The target is a bacterial 2-dehydro-3-deoxy-phosphogluconate aldolase.

Target sequence: MNNPFSTFEQTGVIPVIAIDRVEDAIPLADALLEGGLPLAEITFRTAAAAEVIARIRQQRPEILVGAGTLLDAESVAIASQSGAAFGLAPGTDPRVLEAAQQQGMPFAPGIMTPSDLSLTLPFATKVAKFFPAGIIGGPSALQGISAPFSHLGIRFIPTGGIGEQTLADWLRLPMVLAVGGSWIARSEDIRAGNFRQITRNAQAARAIVAQVREASA

Starting minibinder sequence: LSEAEKAQIAIEEKVLKKAIKYFEEFDKAFDEAAKNGATPEIKEKVRKALAKGESYLREYLRRRRERKQ

Co-folded model of the target and the binder:
Amino acid sequence: MNNPFSTFEQTGVIPVIAIDRVEDAIPLADALLEGGLPLAEITFRTAAAAEVIARIRQQRPEILVGAGTLLDAESVAIASQSGAAFGLAPGTDPRVLEAAQQQGMPFAPGIMTPSDLSLTLPFATKVAKFFPAGIIGGPSALQGISAPFSHLGIRFIPTGGIGEQTLADWLRLPMVLAVGGSWIARSEDIRAGNFRQITRNAQAARAIVAQVREASA
Amino acid sequence: LSEAEKAQIAIEEKVLKKAIKYFEEFDKAFDEAAKNGATPEIKEKVRKALAKGESYLREYLRRRRERKQ
Repeated sequence: MNNPFSTFEQTGVIPVIAIDRVEDAIPLADALLEGGLPLAEITFRTAAAAEVIARIRQQRPEILVGAGTLLDAESVAIASQSGAAFGLAPGTDPRVLEAAQQQGMPFAPGIMTPSDLSLTLPFATKVAKFFPAGIIGGPSALQGISAPFSHLGIRFIPTGGIGEQTLADWLRLPMVLAVGGSWIARSEDIRAGNFRQITRNAQAARAIVAQVREASA
Repeated sequence: LSEAEKAQIAIEEKVLKKAIKYFEEFDKAFDEAAKNGATPEIKEKVRKALAKGESYLREYLRRRRERKQ
């Protein structure tokens, strides 16, 4: 029984991607595959997001593709209809959480505070995005916020203000499932057709994950 | 499409373009914070751009939903 969060754990990083043009969907997917990172979070911050997801799902099903920035129930439904395998949001909204459950969509809400995390508990949430991670206090803030809930086994995806040079610091935390970030597949690289840079960024991120996890074994 | 529907779609497109602009500002400020540290000025830029981007995106989603009802 595979769920998308086990893939998050295997890769250790999740590319968070804003993509403007549907024709870039497959070159992007191929660059990620070549980089050893068969996973993409397509943010609902552009008009193209739903069709990009649908095209990747149809033409590159080996990529685990999901939707980010899901702010209301309609966006959840659209993402589900497009074939998104998972959903994420920057914040905690019980109405969005309920919509995700109704769609059968594996979903990680965003949290900044213990109150945010508490709001997720009625939904049996096991994975949450910690967002915007590098702005609100870094790894020590996550340790502090998560400590009262450690008995529940909740894993976290720190996202925001993290890059290649700080990735390892986050991965060393035992409650971190994977790290989310836009540095792997930047919008400007996609627009410029610079997909080789995306492959290199993915390879470098995967190498860091491997190094950190080998040191912990 | 009626003239009323065309007018609503045009408004929706303008609102979405504003959201995209602020999300691009957010992404750039976020990259700056990741590279150079989150100074008070950069933190404020990140917060304001994110808030504006989400506000316009929610407005776009609201208008689109109401038009389709």

Nothing here was measured: all structures and effects on binding are computed predictions.

In the first round, what does F23R do in the binder's first helix? The starting design has no reliable placement on the target, so Phe23 has no assignable contacts.

Prediction: The calculation disfavors it. The variant cannot be placed reliably either, so contacts offer no explanation. The start remains the baseline, the design against which the next replacement is judged.

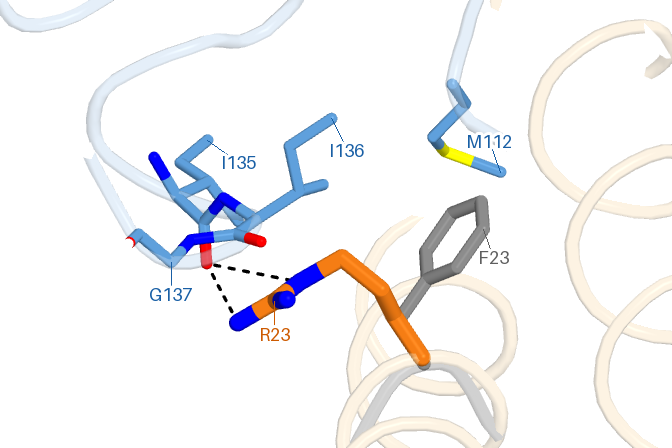
F23R, with the old binder laid onto the new pose, the old side chain gray, the new one orange, and target Met112, Ile135, Ile136 and Gly137 blue. Each close-up shows one of several predicted models, with close polar atoms joined by dashes; the description keeps to bonds found in a majority of the models.

What about E54R, which reverses a charge in the binder's second helix? The partners of Glu54 are likewise unknown.

Prediction: This replacement is predicted to destabilize the complex. The placement stays uncertain, as does the reason, and the baseline stands.

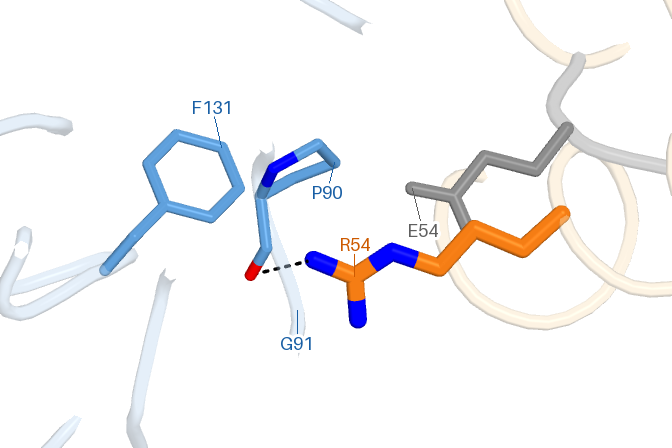
E54R, with target Pro90, Gly91 and Phe131.

What follows from R47F, which trades the second helix's charged Arg47, also without assignable contacts, for an aromatic ring?

Prediction: The complex is predicted to be greatly stabilized. Phe47 lies against target Met112, Pro132, Ile135 and Ile136, and covering this nonpolar patch probably anchors the binder. Phe47 enters the baseline.

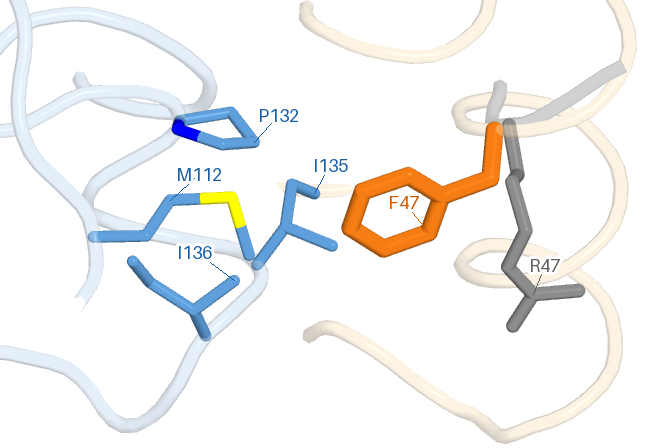
R47F, with target Met112, Pro132, Ile135 and Ile136.

Suppose F47E puts a carboxylate in place of the ring on those four target residues. What then?

Prediction: The calculation strongly disfavors it. Glu47 only grazes target Ile135, and binder Ala38, in the loop between the helices, loses its contact with that residue. Since both arginine and glutamate fare poorly, the patch appears to want a nonpolar partner. Phe47 stays.

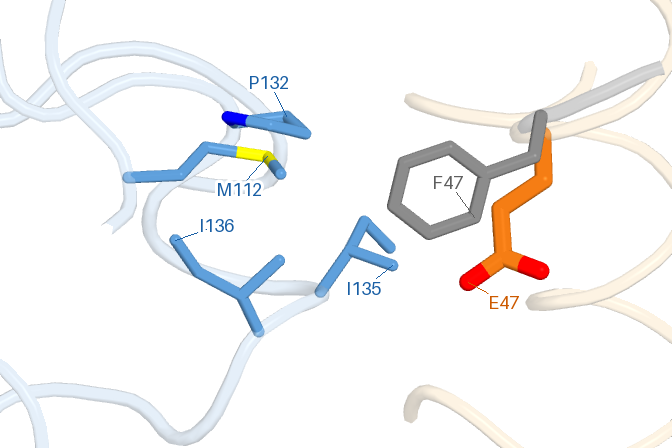
F47E, with target Met112, Pro132, Ile135 and Ile136.

How do V46M, E54D and K68E act together in the second helix? Binder Val46 rests on target Ile135, while Glu54 and Lys68 just brush target Leu71 and Glu74, respectively.

Prediction: The trio is predicted to destabilize the complex severely and is dropped. The binder no longer has a dependable placement. Methionine might crowd the nonpolar patch, aspartate might be too short, or Glu68 might repel target Glu74, but this round cannot separate the causes.

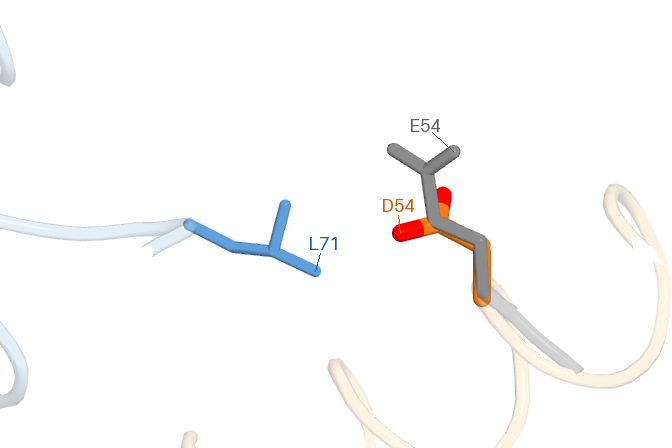
E54D, with the variant laid onto the earlier design's pose beside target Leu71.

What does K68R do, keeping the positive charge where binder Lys68 skims target Glu74?

Prediction: The calculation is essentially indifferent. Arg68 forms a salt bridge with target Glu74, but an ion pair at the end of a helix, probably exposed to water, may be worth little. The baseline keeps Lys68.

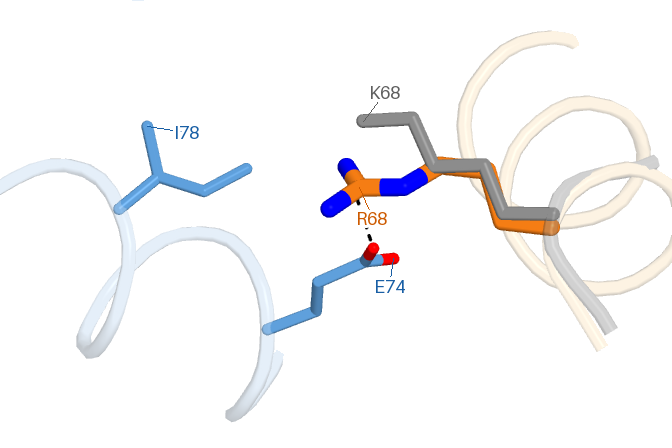
K68R, with target Glu74 and Ile78.

In the first helix, binder Ile20 leans on target Thr46. How does the polar replacement I20Q fare?

Prediction: It is favored by the calculation and carried forward. Gln20 keeps the Thr46 contact and hydrogen-bonds to target Asp20, which isoleucine's side chain cannot do. Elsewhere, binder Leu16 meets target Thr46 and binder Arg64 hydrogen-bonds to target Ser75. These gains seem to outweigh binder Glu24 coming near the like-charged target Asp20.

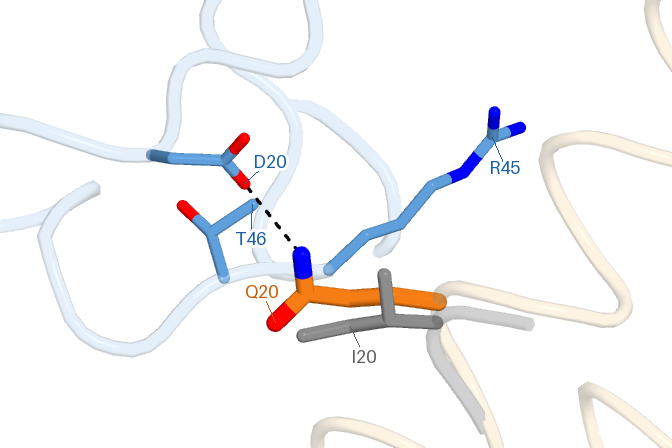
I20Q, with target Asp20, Arg45 and Thr46.

Binder Phe23 now sits against target Arg45. What happens when F23Y adds a hydroxyl to its ring?

Prediction: Tyrosine is predicted to stabilize the complex and joins the baseline. The ring still lies on Arg45. Binder Glu54 and Leu61 gain packing against target Leu71, and binder Arg64 against target Glu74, while binder Phe26 loses target Arg45 and binder Leu50 loses target Phe131. The benefit may therefore come from a shift in how the whole binder sits.

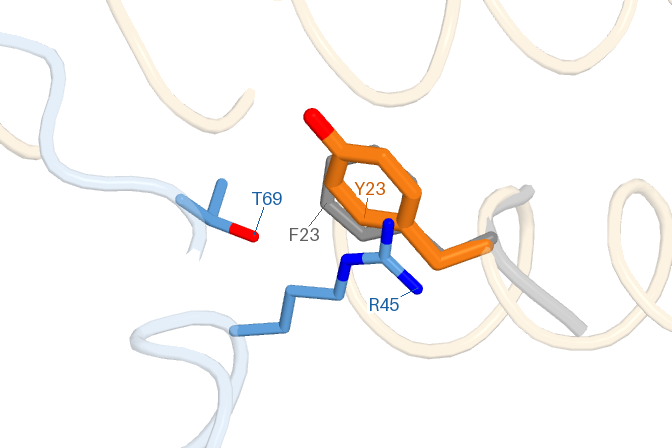
F23Y, with target Arg45 and Thr69.

What comes of E54W, which sets a large aromatic group where binder Glu54 rests on target Leu71?

Prediction: A less stable complex is expected. Trp54 reaches target Pro90, but binder Arg58 and Leu61 lose target Leu71, and binder Phe26 loses target Phe131. The bulky ring may pry neighboring surfaces apart. Glu54 is retained.

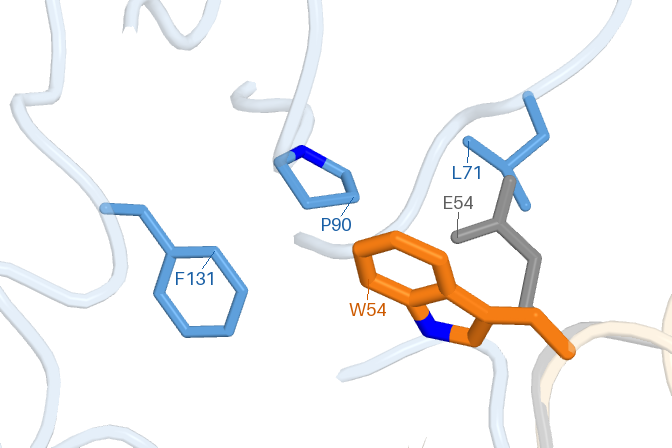
E54W, with target Leu71, Pro90 and Phe131.

In the present baseline, binder Lys68 lies against target Glu74 and forms a salt bridge with it. What if K68A trims it to a methyl group?

Prediction: Computed stability hardly moves. Ala68 makes no lasting target contact, which, together with the arginine result, suggests that this bridge adds little. Lys68 stays.

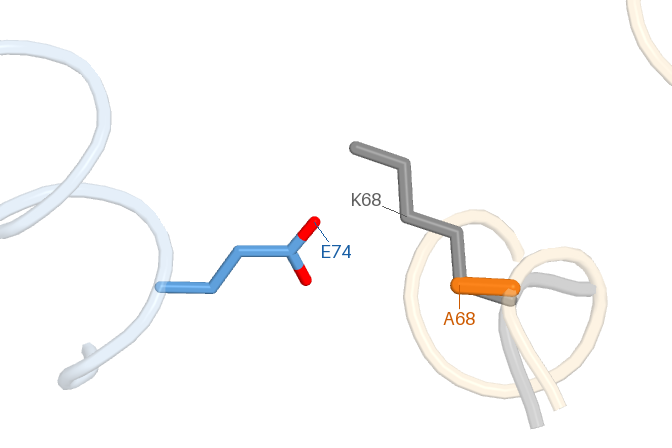
K68A, with target Glu74.

What is the joint effect of Q20E, F26M and E41K? In the first helix, Gln20 touches target Thr46 and hydrogen-bonds to target Asp20, and Phe26 contacts target Phe131. In the second, Glu41 has no steady target partner.

Prediction: The calculation favors the set, and all three enter the baseline. Glu20 keeps Thr46 but brings its negative charge near target Asp20, Met26 still contacts target Phe131, and Lys41 finds no regular partner. Binder Leu50 regains Phe131. Better packing there is plausible, though this round alone credits no single replacement.

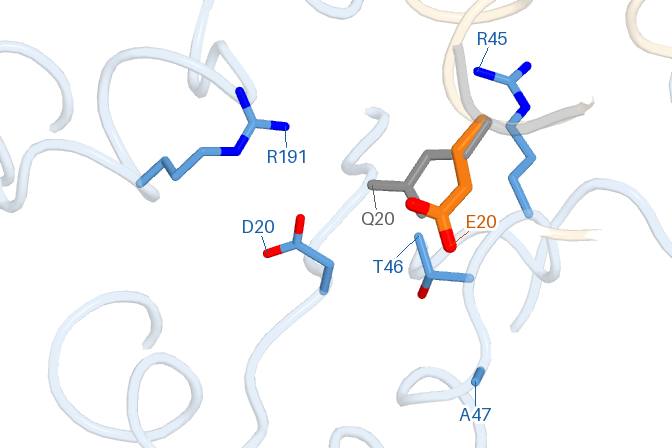
Q20E, with target Asp20, Arg45, Thr46, Ala47 and Arg191.

What does the reversal E20Q do alone, given that binder Glu20 touches target Thr46 and sits near target Asp20?

Prediction: Neither version is clearly favored. Gln20 restores the hydrogen bond to Asp20 and keeps Thr46, so the contacts do not explain the tie. Glu20 remains, though it is unlikely to account for the previous gain.

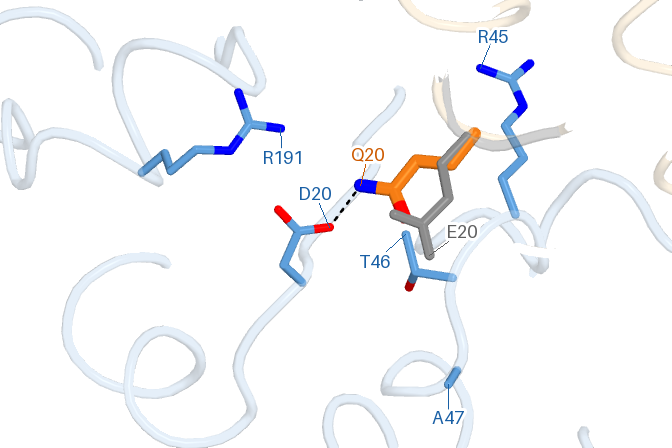
E20Q, with target Asp20, Arg45, Thr46, Ala47 and Arg191.

Near the end of the second helix, binder Arg65 forms a salt bridge with target Asp72. How does the complex respond to R65E?

Prediction: Its modelled stability is about the same. Glu65 has no persistent target contact and may simply turn toward water, avoiding repulsion. The baseline keeps Arg65.

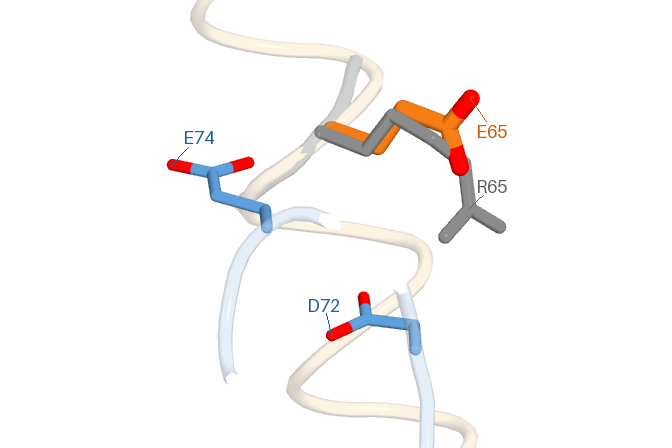
R65E, with target Asp72 and Glu74.

Binder Met26 lies against target Phe131. What happens when M26F returns a ring to this position?

Prediction: The replacement is predicted to destabilize the complex, so Met26 stays. Phe26 touches the same target residue, so the contacts give no reason, but flexible methionine may fit it better. This supports F26M as a contributor to the earlier joint gain.

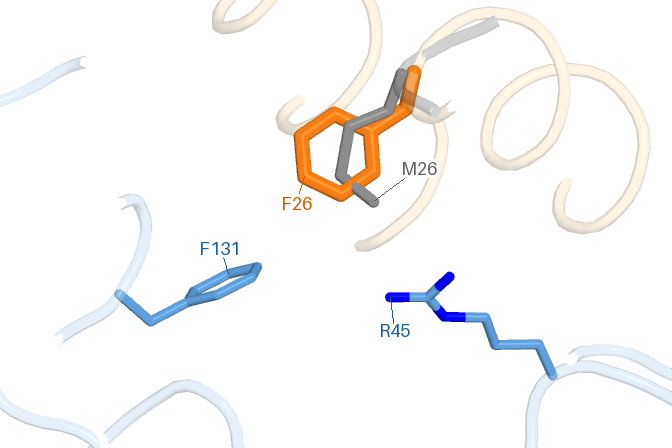
M26F, with target Arg45 and Phe131.

And F30M, one turn along the first helix? Binder Phe30 spans target Phe131, Pro132, Ile135, Gly160 and Gly161.

Prediction: The calculation sees little difference. Met30 keeps all those partners except Ile135, and binder Asp27 loses its hydrogen bond to target Ser182. Methionine apparently covers enough of the same surface. Phe30 is retained.

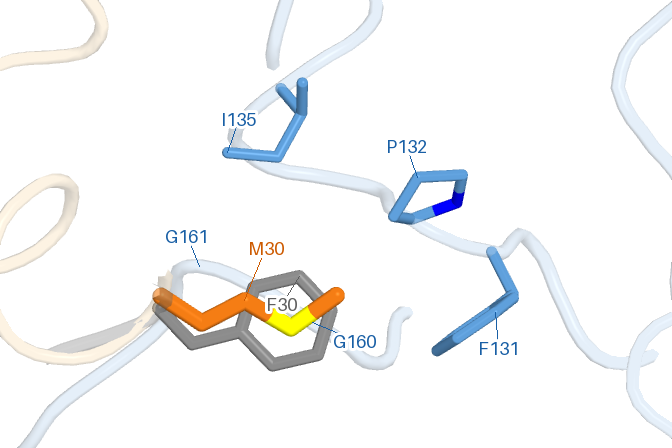
F30M, with target Phe131, Pro132, Ile135, Gly160 and Gly161.

The best design overall carries I20E, F23Y, F26M, E41K and R47F. It is strongly favored over the start, and its interface is predicted with confidence.

Final sequence: LSEAEKAQIAIEEKVLKKAEKYYEEMDKAFDEAAKNGATPKIKEKVFKALAKGESYLREYLRRRRERKQ

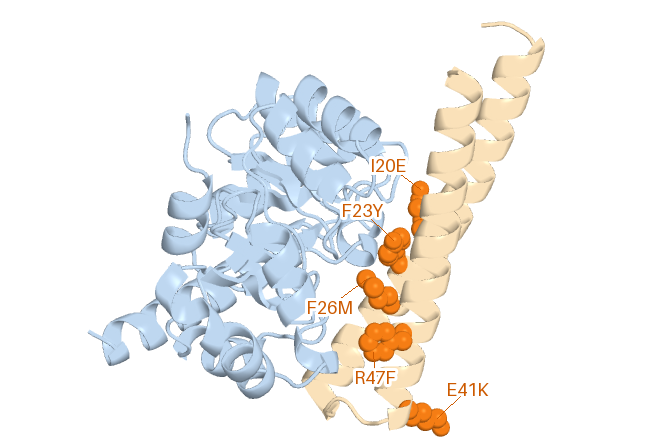
The final complex, with the target pale blue, the binder pale orange, and side chains that differ from the start as orange spheres.

What, then, does this target want from a binder? Above all, the predictions favor nonpolar cover for target Phe131, Pro132 and Ile135. Binder Phe47 makes the largest predicted difference, and Met26, Phe30, Val46 and Leu50 share that surface. Methionine is preferred to phenylalanine at binder position 26, whereas either serves at 30.

Along the first helix, the predictions favor tyrosine at 23 against target Arg45, and glutamine or glutamate at 20 beside target Thr46. Binder Glu24, Asp27 and Asp31 pair with target Arg191, Arg45 and Arg186, respectively, although no round tests them. On the second helix, Glu54, Leu57, Arg58 and Leu61 gather around target Leu71, while the salt bridges from binder positions 65 and 68 each appear dispensable.

The predictions argue against charge at binder position 47 and tryptophan at 54, against arginine at 23 or 54, at least in the starting design, and against combining V46M, E54D and K68E.